Biochemist: Our target is a DUF1266 domain-containing protein from Enterococcaceae, possibly just one domain of it. Its sequence is: MIEEILSFALLAELELLTKSTYLEKLDSYFITNSNNDLLLELEFMYENTNDAINKIFNSYFDNLDLQLFGKLLFQNIESIYLSNEFTINEFAQKMYLLWNLYIPYPINEKEPFWTLSYADDCLSYGDEKQTRFLYEKTFNYYH
The binder is a nanobody, numbered sequentially along the chain shown, and it starts as: DVQLQASGGGSVQAGGSLRLSCVASQNISSFKLMGWYRQVPGSQRERVALIADDRTKTAGSVEGRFTISRDNAKNSIYLQMNNLKPEDSAVYYCRAISSSVYWGQGTQVTVSS

The predicted pose of the binder on its target:
């Protein structure tokens, strides 16, 4: 539940999917879990996905299923990557923000999250081929 | 199909009061969450106040000035807006959650200095 909501909040904050899509997911869980105080707080935040991300990490940092969270997050990111909706530079900017800004230490330094930082370094050197290989390696970690 | 009818908007001078009403087409005791939202053209819709059973929450920007309430007998929720400021000018929408999400039509609030 919370891992999927967090994944959608991150994807919406990164503009990889719409905030409407995040809200639909949140509402679907709230309908069946209306006594959950965290979900009510998230409904209160509405489209403020940055506050939602911070609230979830602050509340669930030690209890988050990182394997499930990473799987759900990168399953959607892989689909978007393969659609070619974004240039490699646009996609890399979003992946860098994910690593640097939205995933807190020490989670962002764990495999495969740290690979996003290395992929961005490679692109800054002009090595798009290596950058794409590293993203694809990141996606494959959860297959 | 659930219908929500929002009303009570209008023009008022700063420091004034308005009371918004939202009437539901079904018994509001079946709703798990209801609330008021507002939108200024070109901006995101923002949450103003929520009610779940007898629990309420208001946005910090309107805390102490706005109060959400409900009347199950009249099948309605209300937003009492006191000490209105020009920055409160917006279209106000009610929203309800039961088996789906429902939005009312907006009602315009205009606060002049």
């Amino acid at each position: 539940m919370i891992e999927e909501i967090l994944s959608f909040a991150l994807l919406a904050e990164l503009e990889l999917l719409t905030k409407s899509t995040y809200l639909e997911k949140l509402d679907s869980y709230f309908i069946t879990n209306s006594n959950n105080d965290l979900l009510l707080e998230l409904e209160f935040m509405y489209e403020n996905t940055n506050d939602a991300i911070n609230k979830i990490f602050n509340s669930y940092f030690d209890n988050l299923d990182l394997q499930l969270f990473g799987k759900l997050l990168f399953q959607n990111i892989e689909s978007i990557y393969l659609s070619n909706e974004f240039t490699i530079n646009e996609f890399a900017q979003k992946m860098y923000l994910l690593w640097n800004l939205y995933i807190p230490y020490p989670i962002n330094e764990k495999e495969p999250f740290w690979t996003l930082s290395y992929a961005d370094d490679c692109l800054s050197y002009g090595d798009e081929k290596q950058t794409r290989f590293l993203y694809e390696k990141t996606f494959n970690y959860y297959h | 199909d659930v219908q929500l009818q929002a009303s009570g908007g209008g023009s008022v001078q700063a420091g004034g009061s308005l009371r918004l009403s939202c009437v539901a087409s079904q018994n509001i005791s079946s709703f798990k969450l209801m609330g008021w939202y507002r939108q200024v053209p070109g901006s995101q819709r923002e949450r103003v106040a929520l009610i779940a059973d007898d629990r309420t929450k208001t946005a910090g920007s309107v805390e102490g000035r706005f109060t959400i309430s409900r009347d199950n007998a009249k099948n309605s929720i209300y937003l009492q807006m006191n000490n209105l400021k020009p920055e409160d000018s917006a279209v106000y929408y009610c929203r309800a959650i039961s088996s789906s999400v429902y939005w009312g039509q907006g009602t315009q609030v205009t606060v002049s200095s």
How does it sit?

Structural biologist: It lies across a helical face of the target, plus the loop just after Phe44. One caution: structures and rankings alike are computed here, so every change in binding is a prediction, not a measurement. In the starting model, the binder's CDR1 is near target residues Phe30, Ile31, Ser34 and Glu43. Lys32 hydrogen-bonds through its side chain to the backbone of Ile31, and Leu33 rests on Phe30 and Glu43. From CDR2, Leu50 and Lys57 cover Phe44, while Arg55 pairs with Glu41. From CDR3, Arg95 forms a salt bridge with Asp27, Ile97 meets Ile31 and Val101 lies against Asp27. In the framework, Arg47 and Tyr37 reach Phe44 and Tyr46. So the target offers greasy patches ringed by acids.

Biochemist: The first trial is in CDR1: Leu33→Tyr. What does the larger, aromatic side chain do?

Structural biologist: It is a poorer predicted binder, so the starting design remains the current lead. Leu33 sits against the target's Phe30 and Glu43. With tyrosine, the model no longer settles on a placement we can trust, so there are no new contacts to read. Tyrosine's extra bulk and its polar hydroxyl may suit this spot less well than compact, greasy leucine.

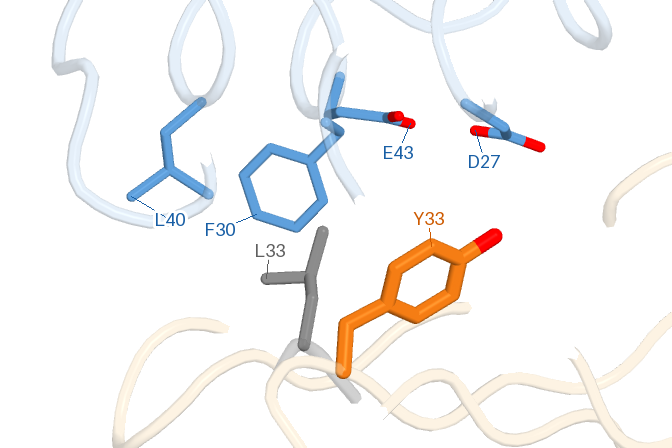
Leu33→Tyr in close-up, with the old side chain in gray, the new one in orange and target residues Asp27, Phe30, Leu40 and Glu43 in blue. Only one of the repeated predictions is pictured each time, with dashes for its possible hydrogen bonds; the text goes by what most predictions agree on, which may be fewer bonds.

Biochemist: Now CDR3, where Ser100 is close to Ile31 of the target. The change is Ser100→Leu.

Structural biologist: No real difference is predicted, and the current lead stays. Ser100 only grazes Ile31, and Leu100 finds no lasting contact with the target at all. The salt bridge from the binder's Arg55 to Glu41 also drops out of this model. A greasy side chain gains little if it has no surface to cover, which may be why the ranking hardly moves.

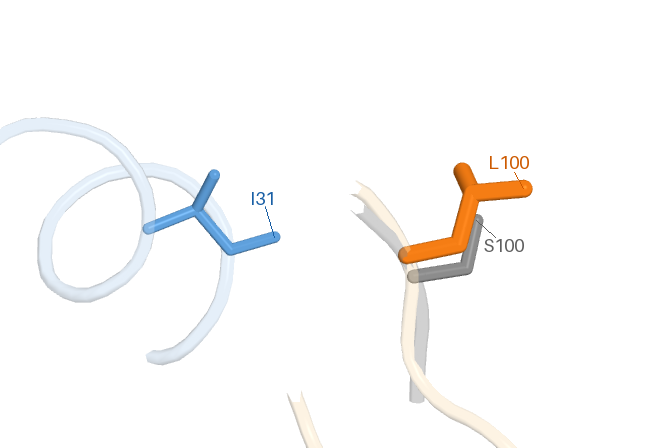
Ser100→Leu in close-up, with target residue Ile31.

Biochemist: Next, three changes together: Leu33→Ile/Ser100→Trp/Val101→Leu. All three keep or add greasy surface.

Structural biologist: The combination ranks lower, and it isn't carried forward. Before it, Leu33 touches Phe30 and Glu43, Ser100 skims Ile31 and Val101 lies on Asp27. Afterwards none of the three new side chains has a dependable position. The trial can't say which change is responsible. One possibility is that the added bulk of tryptophan and leucine in CDR3 is hard to fit.

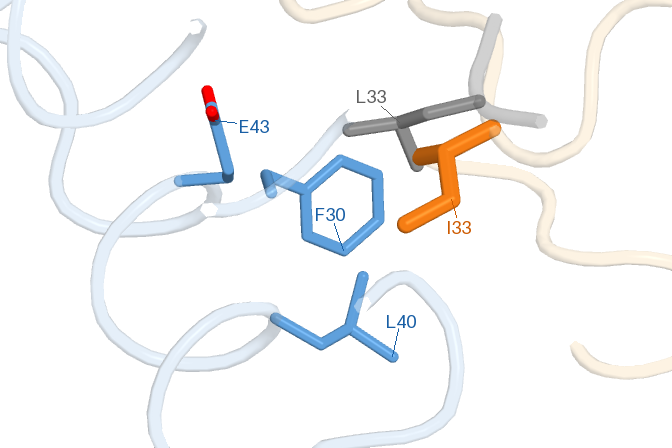
Leu33→Ile, the variant laid onto the earlier design's pose, with target residues Phe30, Leu40 and Glu43.

Biochemist: Back to position 100 on its own, with an aromatic ring: Ser100→Phe.

Structural biologist: The predicted effect is neutral, so the current lead is unchanged. Like leucine, Phe100 makes no stable contact with the target. Meanwhile the side-chain hydrogen bond from Lys32 to the backbone of Ile31 disappears. It seems that size and greasiness alone buy nothing here.

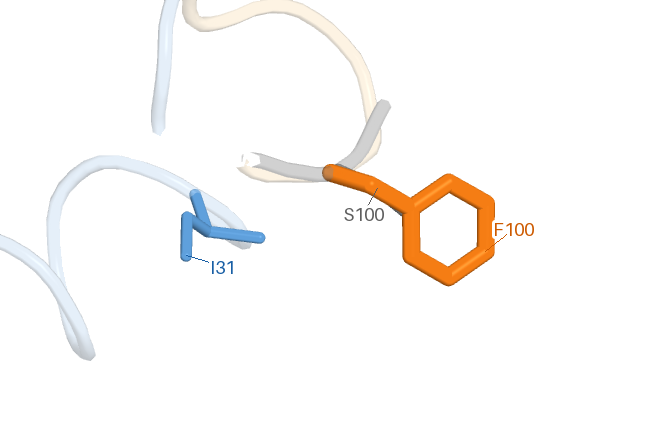
Ser100→Phe, the old binder laid onto the new pose, with target residue Ile31.

Biochemist: What about Leu50→Asn/Ile97→Tyr? That puts a polar residue in CDR2 and an aromatic one in CDR3.

Structural biologist: This pair is predicted to weaken binding by a wide margin, and it is set aside. In the current lead, Leu50 covers the target's Phe44 and Ile97 rests on Ile31. With both replaced, neither new residue is placed with any confidence. Asparagine is a poor partner for a phenylalanine ring, which may contribute, but the two changes can't be separated.

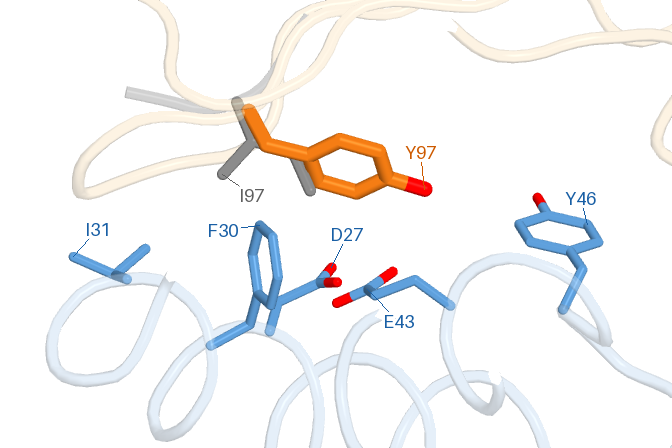
Ile97→Tyr, the variant laid onto the earlier design's pose, with target residues Asp27, Phe30, Ile31, Glu43 and Tyr46.

Biochemist: Position 100 again, now with a very small side chain: Ser100→Ala.

Structural biologist: This one outperforms the current lead in silico and replaces it. The contacts only partly say why. Ala100 grazes Ile31 just as Ser100 did, and the Lys32 hydrogen bond to the backbone of Ile31 is lost. On the other side, the binder's Leu33 now reaches Phe44 as well. Alanine has no polar group to leave unsatisfied and little bulk to accommodate, which may help.

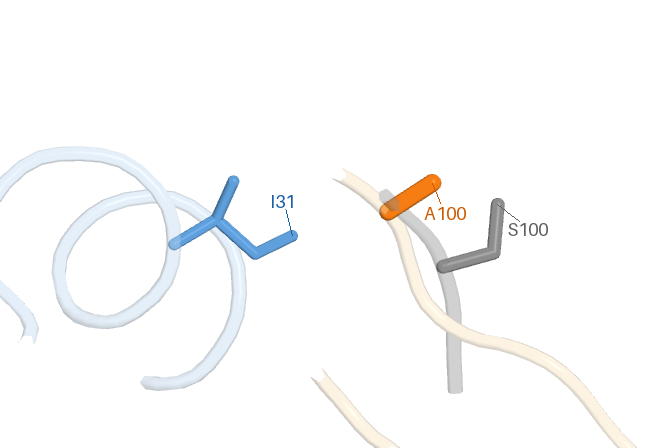
Ser100→Ala in close-up, with target residue Ile31.

Biochemist: With Ala100 in place, the next trial is Leu50→Tyr/Thr58→Asp/Arg95→Tyr.

Structural biologist: The triple change underperforms in silico, so the Ala100 design stays in the lead. Tyr50 still lies on Phe44 and adds Leu40, but gives up Tyr46. Asp58 only brushes Phe44, where Thr58 brushed Tyr46. Tyr95 has no steady contact, so the salt bridge between Arg95 and Asp27 is gone. Arg55 also swaps its partner, from Glu41 to Asp37. An added acid facing an acid-rich target is one plausible cost, though no single change can be blamed.

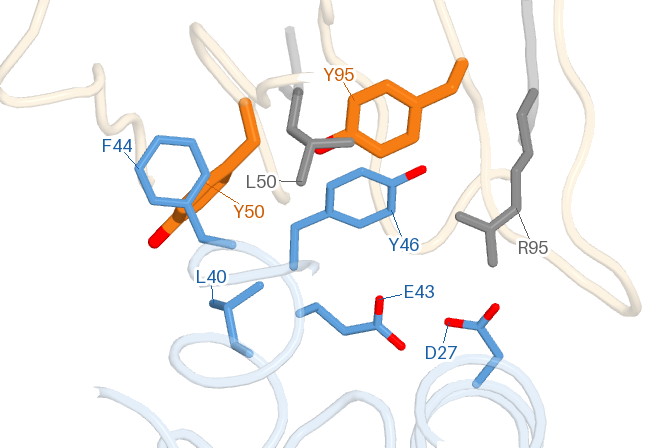
Leu50→Tyr and Arg95→Tyr in close-up, with target residues Asp27, Leu40, Glu43, Phe44 and Tyr46.

Biochemist: Arg55 in CDR2 is paired with Glu41 and also lies on Phe44. Here the change is Arg55→Thr.

Structural biologist: Binding is predicted to weaken, and Arg55 is kept. The shorter, uncharged Thr55 makes no steady contact, so both the salt bridge to Glu41 and the cover over Phe44 are lost. Since this is a single change, the poorer ranking does belong to position 55.

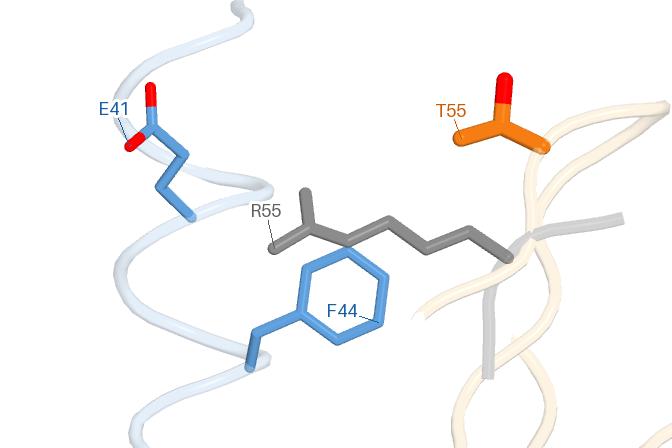
Arg55→Thr in close-up, with target residues Glu41 and Phe44.

Biochemist: A small one now, beside the target's Tyr46: Ala59→Ser.

Structural biologist: It ranks lower, and the current lead holds. That isn't what the contacts suggest, because Ala59 barely meets Tyr46 while Ser59 lies properly against it. The cost of burying a hydroxyl might be involved, but the modelled contacts don't explain the result.

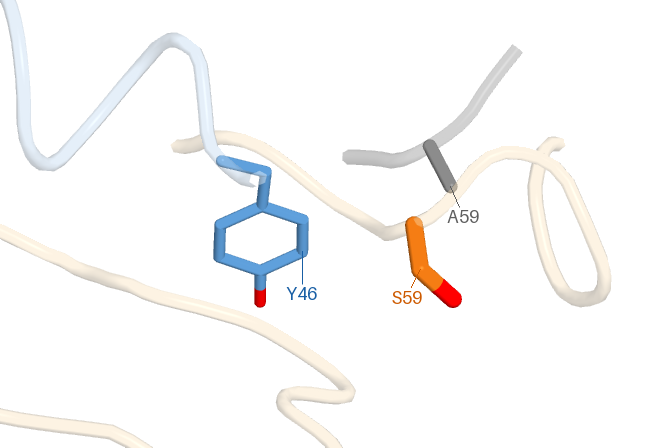
Ala59→Ser in close-up, with target residue Tyr46.

Biochemist: Arg55 once more, this time with an aromatic side chain near Phe44: Arg55→Phe.

Structural biologist: The predicted effect is negative, so arginine stays. Phe55 can't pair with Glu41, and it makes only a glancing contact with Phe44. Together with the threonine result, this suggests that the positive charge matters at position 55.

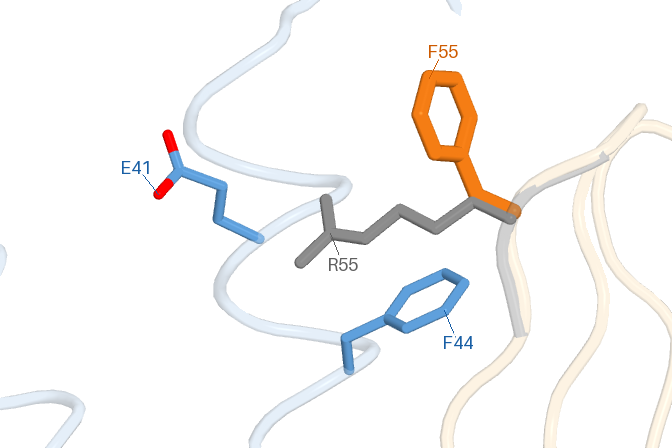
Arg55→Phe in close-up, with target residues Glu41 and Phe44.

Biochemist: Two CDR2 changes come next: Lys57→Tyr/Ala59→Thr.

Structural biologist: Together they make a poorer predicted binder, and neither is kept. Tyr57 still covers Phe44, as Lys57 did, but the hydrogen bond from the backbone of residue 57 to Tyr46 is missing. Thr59 has no stable contact, and Arg55 loses its salt bridge with Glu41. Bulkier side chains may disturb how this strand meets Tyr46, though the pair can't be untangled.

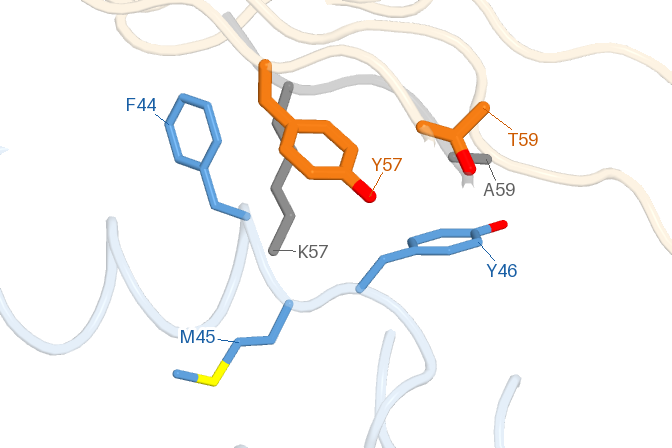
Lys57→Tyr and Ala59→Thr in close-up, with target residues Phe44, Met45 and Tyr46.

Biochemist: Now a trio: Lys57→Ser/Thr58→Val in CDR2, with Val101→Ile in CDR3.

Structural biologist: This trio ranks higher and becomes the current lead, with all three changes carried forward. Ser57 lies on Phe44 and Tyr46, keeps the backbone hydrogen bond to Tyr46 and adds one from its side chain. Val58 gains a backbone hydrogen bond to Tyr46. Ile101 settles on Asp27 and Ile31, which Val101 only grazed. Elsewhere, Gln44 now meets Thr18, the backbone of Arg47 bonds to Glu47, and Ala59 sits closer to Tyr46. A small polar residue at 57 and a slightly longer greasy one at 101 both look suitable, but the credit is shared.

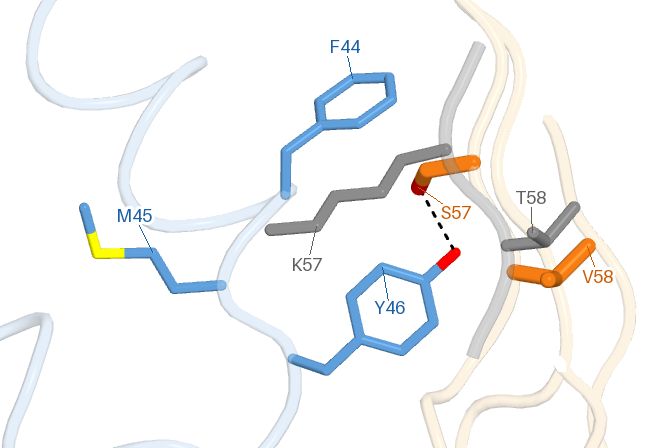
Lys57→Ser and Thr58→Val in close-up, with target residues Phe44, Met45 and Tyr46.

Biochemist: From that new lead, the change is Ser57→Ile/Arg95→His.

Structural biologist: The drop in predicted binding is large, and the lead is untouched. Neither Ile57 nor His95 has a reliable placement. Isoleucine can't make the side-chain hydrogen bond that Ser57 gives Tyr46, and histidine is a weaker match than arginine for Asp27. Either loss could matter, and the trial doesn't tell them apart.

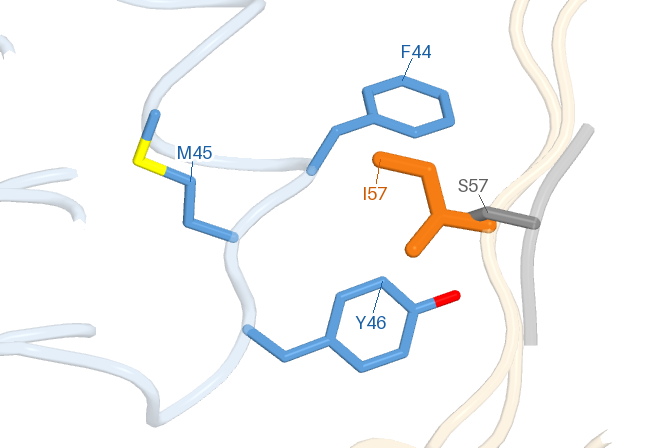
Ser57→Ile, the variant laid onto the earlier design's pose, with target residues Phe44, Met45 and Tyr46.

Biochemist: Arg95 is tested again, with a neighbour in CDR3: Arg95→Tyr/Ser99→Lys.

Structural biologist: The predicted effect is positive, and both changes join the current lead. At first sight that is surprising, because Tyr95 only skims Asp27 and the salt bridge is gone. Lys99 touches Ile31 no more than Ser99 did. The gains are elsewhere: the backbone of Arg45 hydrogen-bonds to Ser20, Leu50 reaches Glu43 and Ile97 reaches Asp27. Lysine's positive charge may also suit an acidic target, but the contacts don't show which change helps.

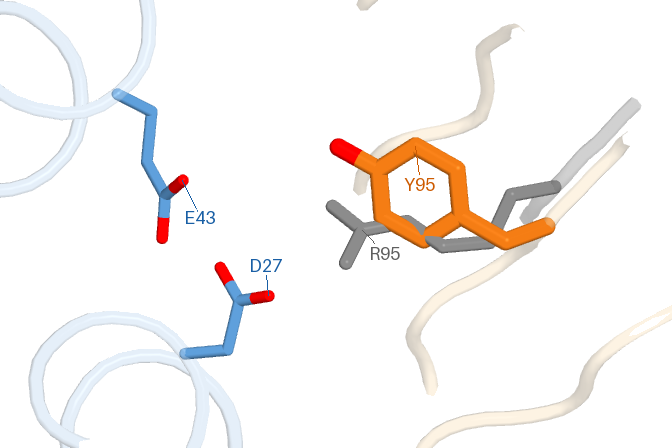
Arg95→Tyr in close-up, with target residues Asp27 and Glu43.

Biochemist: And Ile101, which lies on Asp27 and Ile31? The change is Ile101→Glu.

Structural biologist: It ranks far lower, so Ile101 remains. Glu101 has no trustworthy position in the model. The likely reason is simple: a negative charge replaces a greasy side chain beside Ile31 and the equally negative Asp27.

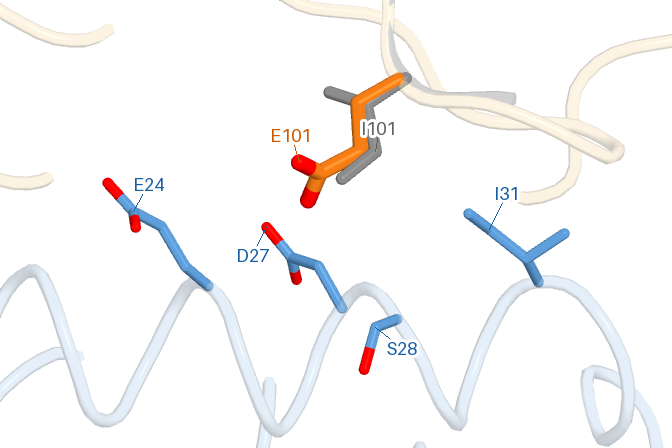
Ile101→Glu, the variant laid onto the earlier design's pose, with target residues Glu24, Asp27, Ser28 and Ile31.

Biochemist: So which design stands at the end, and how does it compare with the start?

Structural biologist: The best is the lead from the Arg95→Tyr/Ser99→Lys trial. It also carries Ser100→Ala and Lys57→Ser/Thr58→Val/Val101→Ile, and it ranks far higher than the starting design. Its modelled interface is a confident one.
Final sequence: DVQLQASGGGSVQAGGSLRLSCVASQNISSFKLMGWYRQVPGSQRERVALIADDRTSVAGSVEGRFTISRDNAKNSIYLQMNNLKPEDSAVYYCYAISKAIYWGQGTQVTVSS

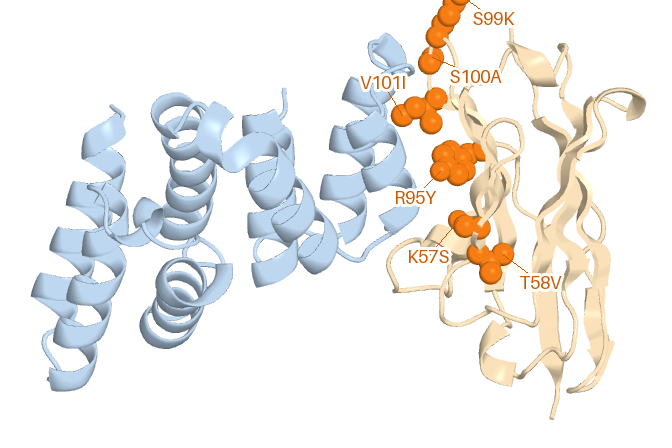
The whole final complex, with the target in pale blue, the binder in pale orange and the side chains that differ from the start as orange spheres.

Biochemist: What does this target want from a binder, then?

Structural biologist: The predictions favor a greasy core with positive charge around it. Leu33, Leu50, Ile97 and Ile101 of the binder cover Phe30, Ile31, Phe44 and Tyr46 of the target. Leu33 is best left alone: tyrosine does worse by itself, and isoleucine does worse in company. Leu50 and Ile97 also look worth keeping, though their replacements were only tried in combinations. At 101, isoleucine is favored and glutamate is clearly disfavored.

For charge, Arg55 should stay opposite Glu41, since both threonine and phenylalanine rank lower. Arg47 forms salt bridges with Asp27 and Glu43 in the final model, but no trial changes it. Arg95 is less clear-cut: tyrosine appears in one better combination and one poorer one, so its salt bridge doesn't seem essential.

Around Tyr46, small residues look best. Serine at 57 fits well, valine at 58 comes with it in the same better trio, and alanine at 59 is preferred over serine. At 100, alanine is favored, while leucine and phenylalanine add nothing. The things to avoid are acids facing Asp27, bulk where there is no surface to cover, and the loss of Arg55. All of this is still a forecast, and whether the final design really binds is unknown.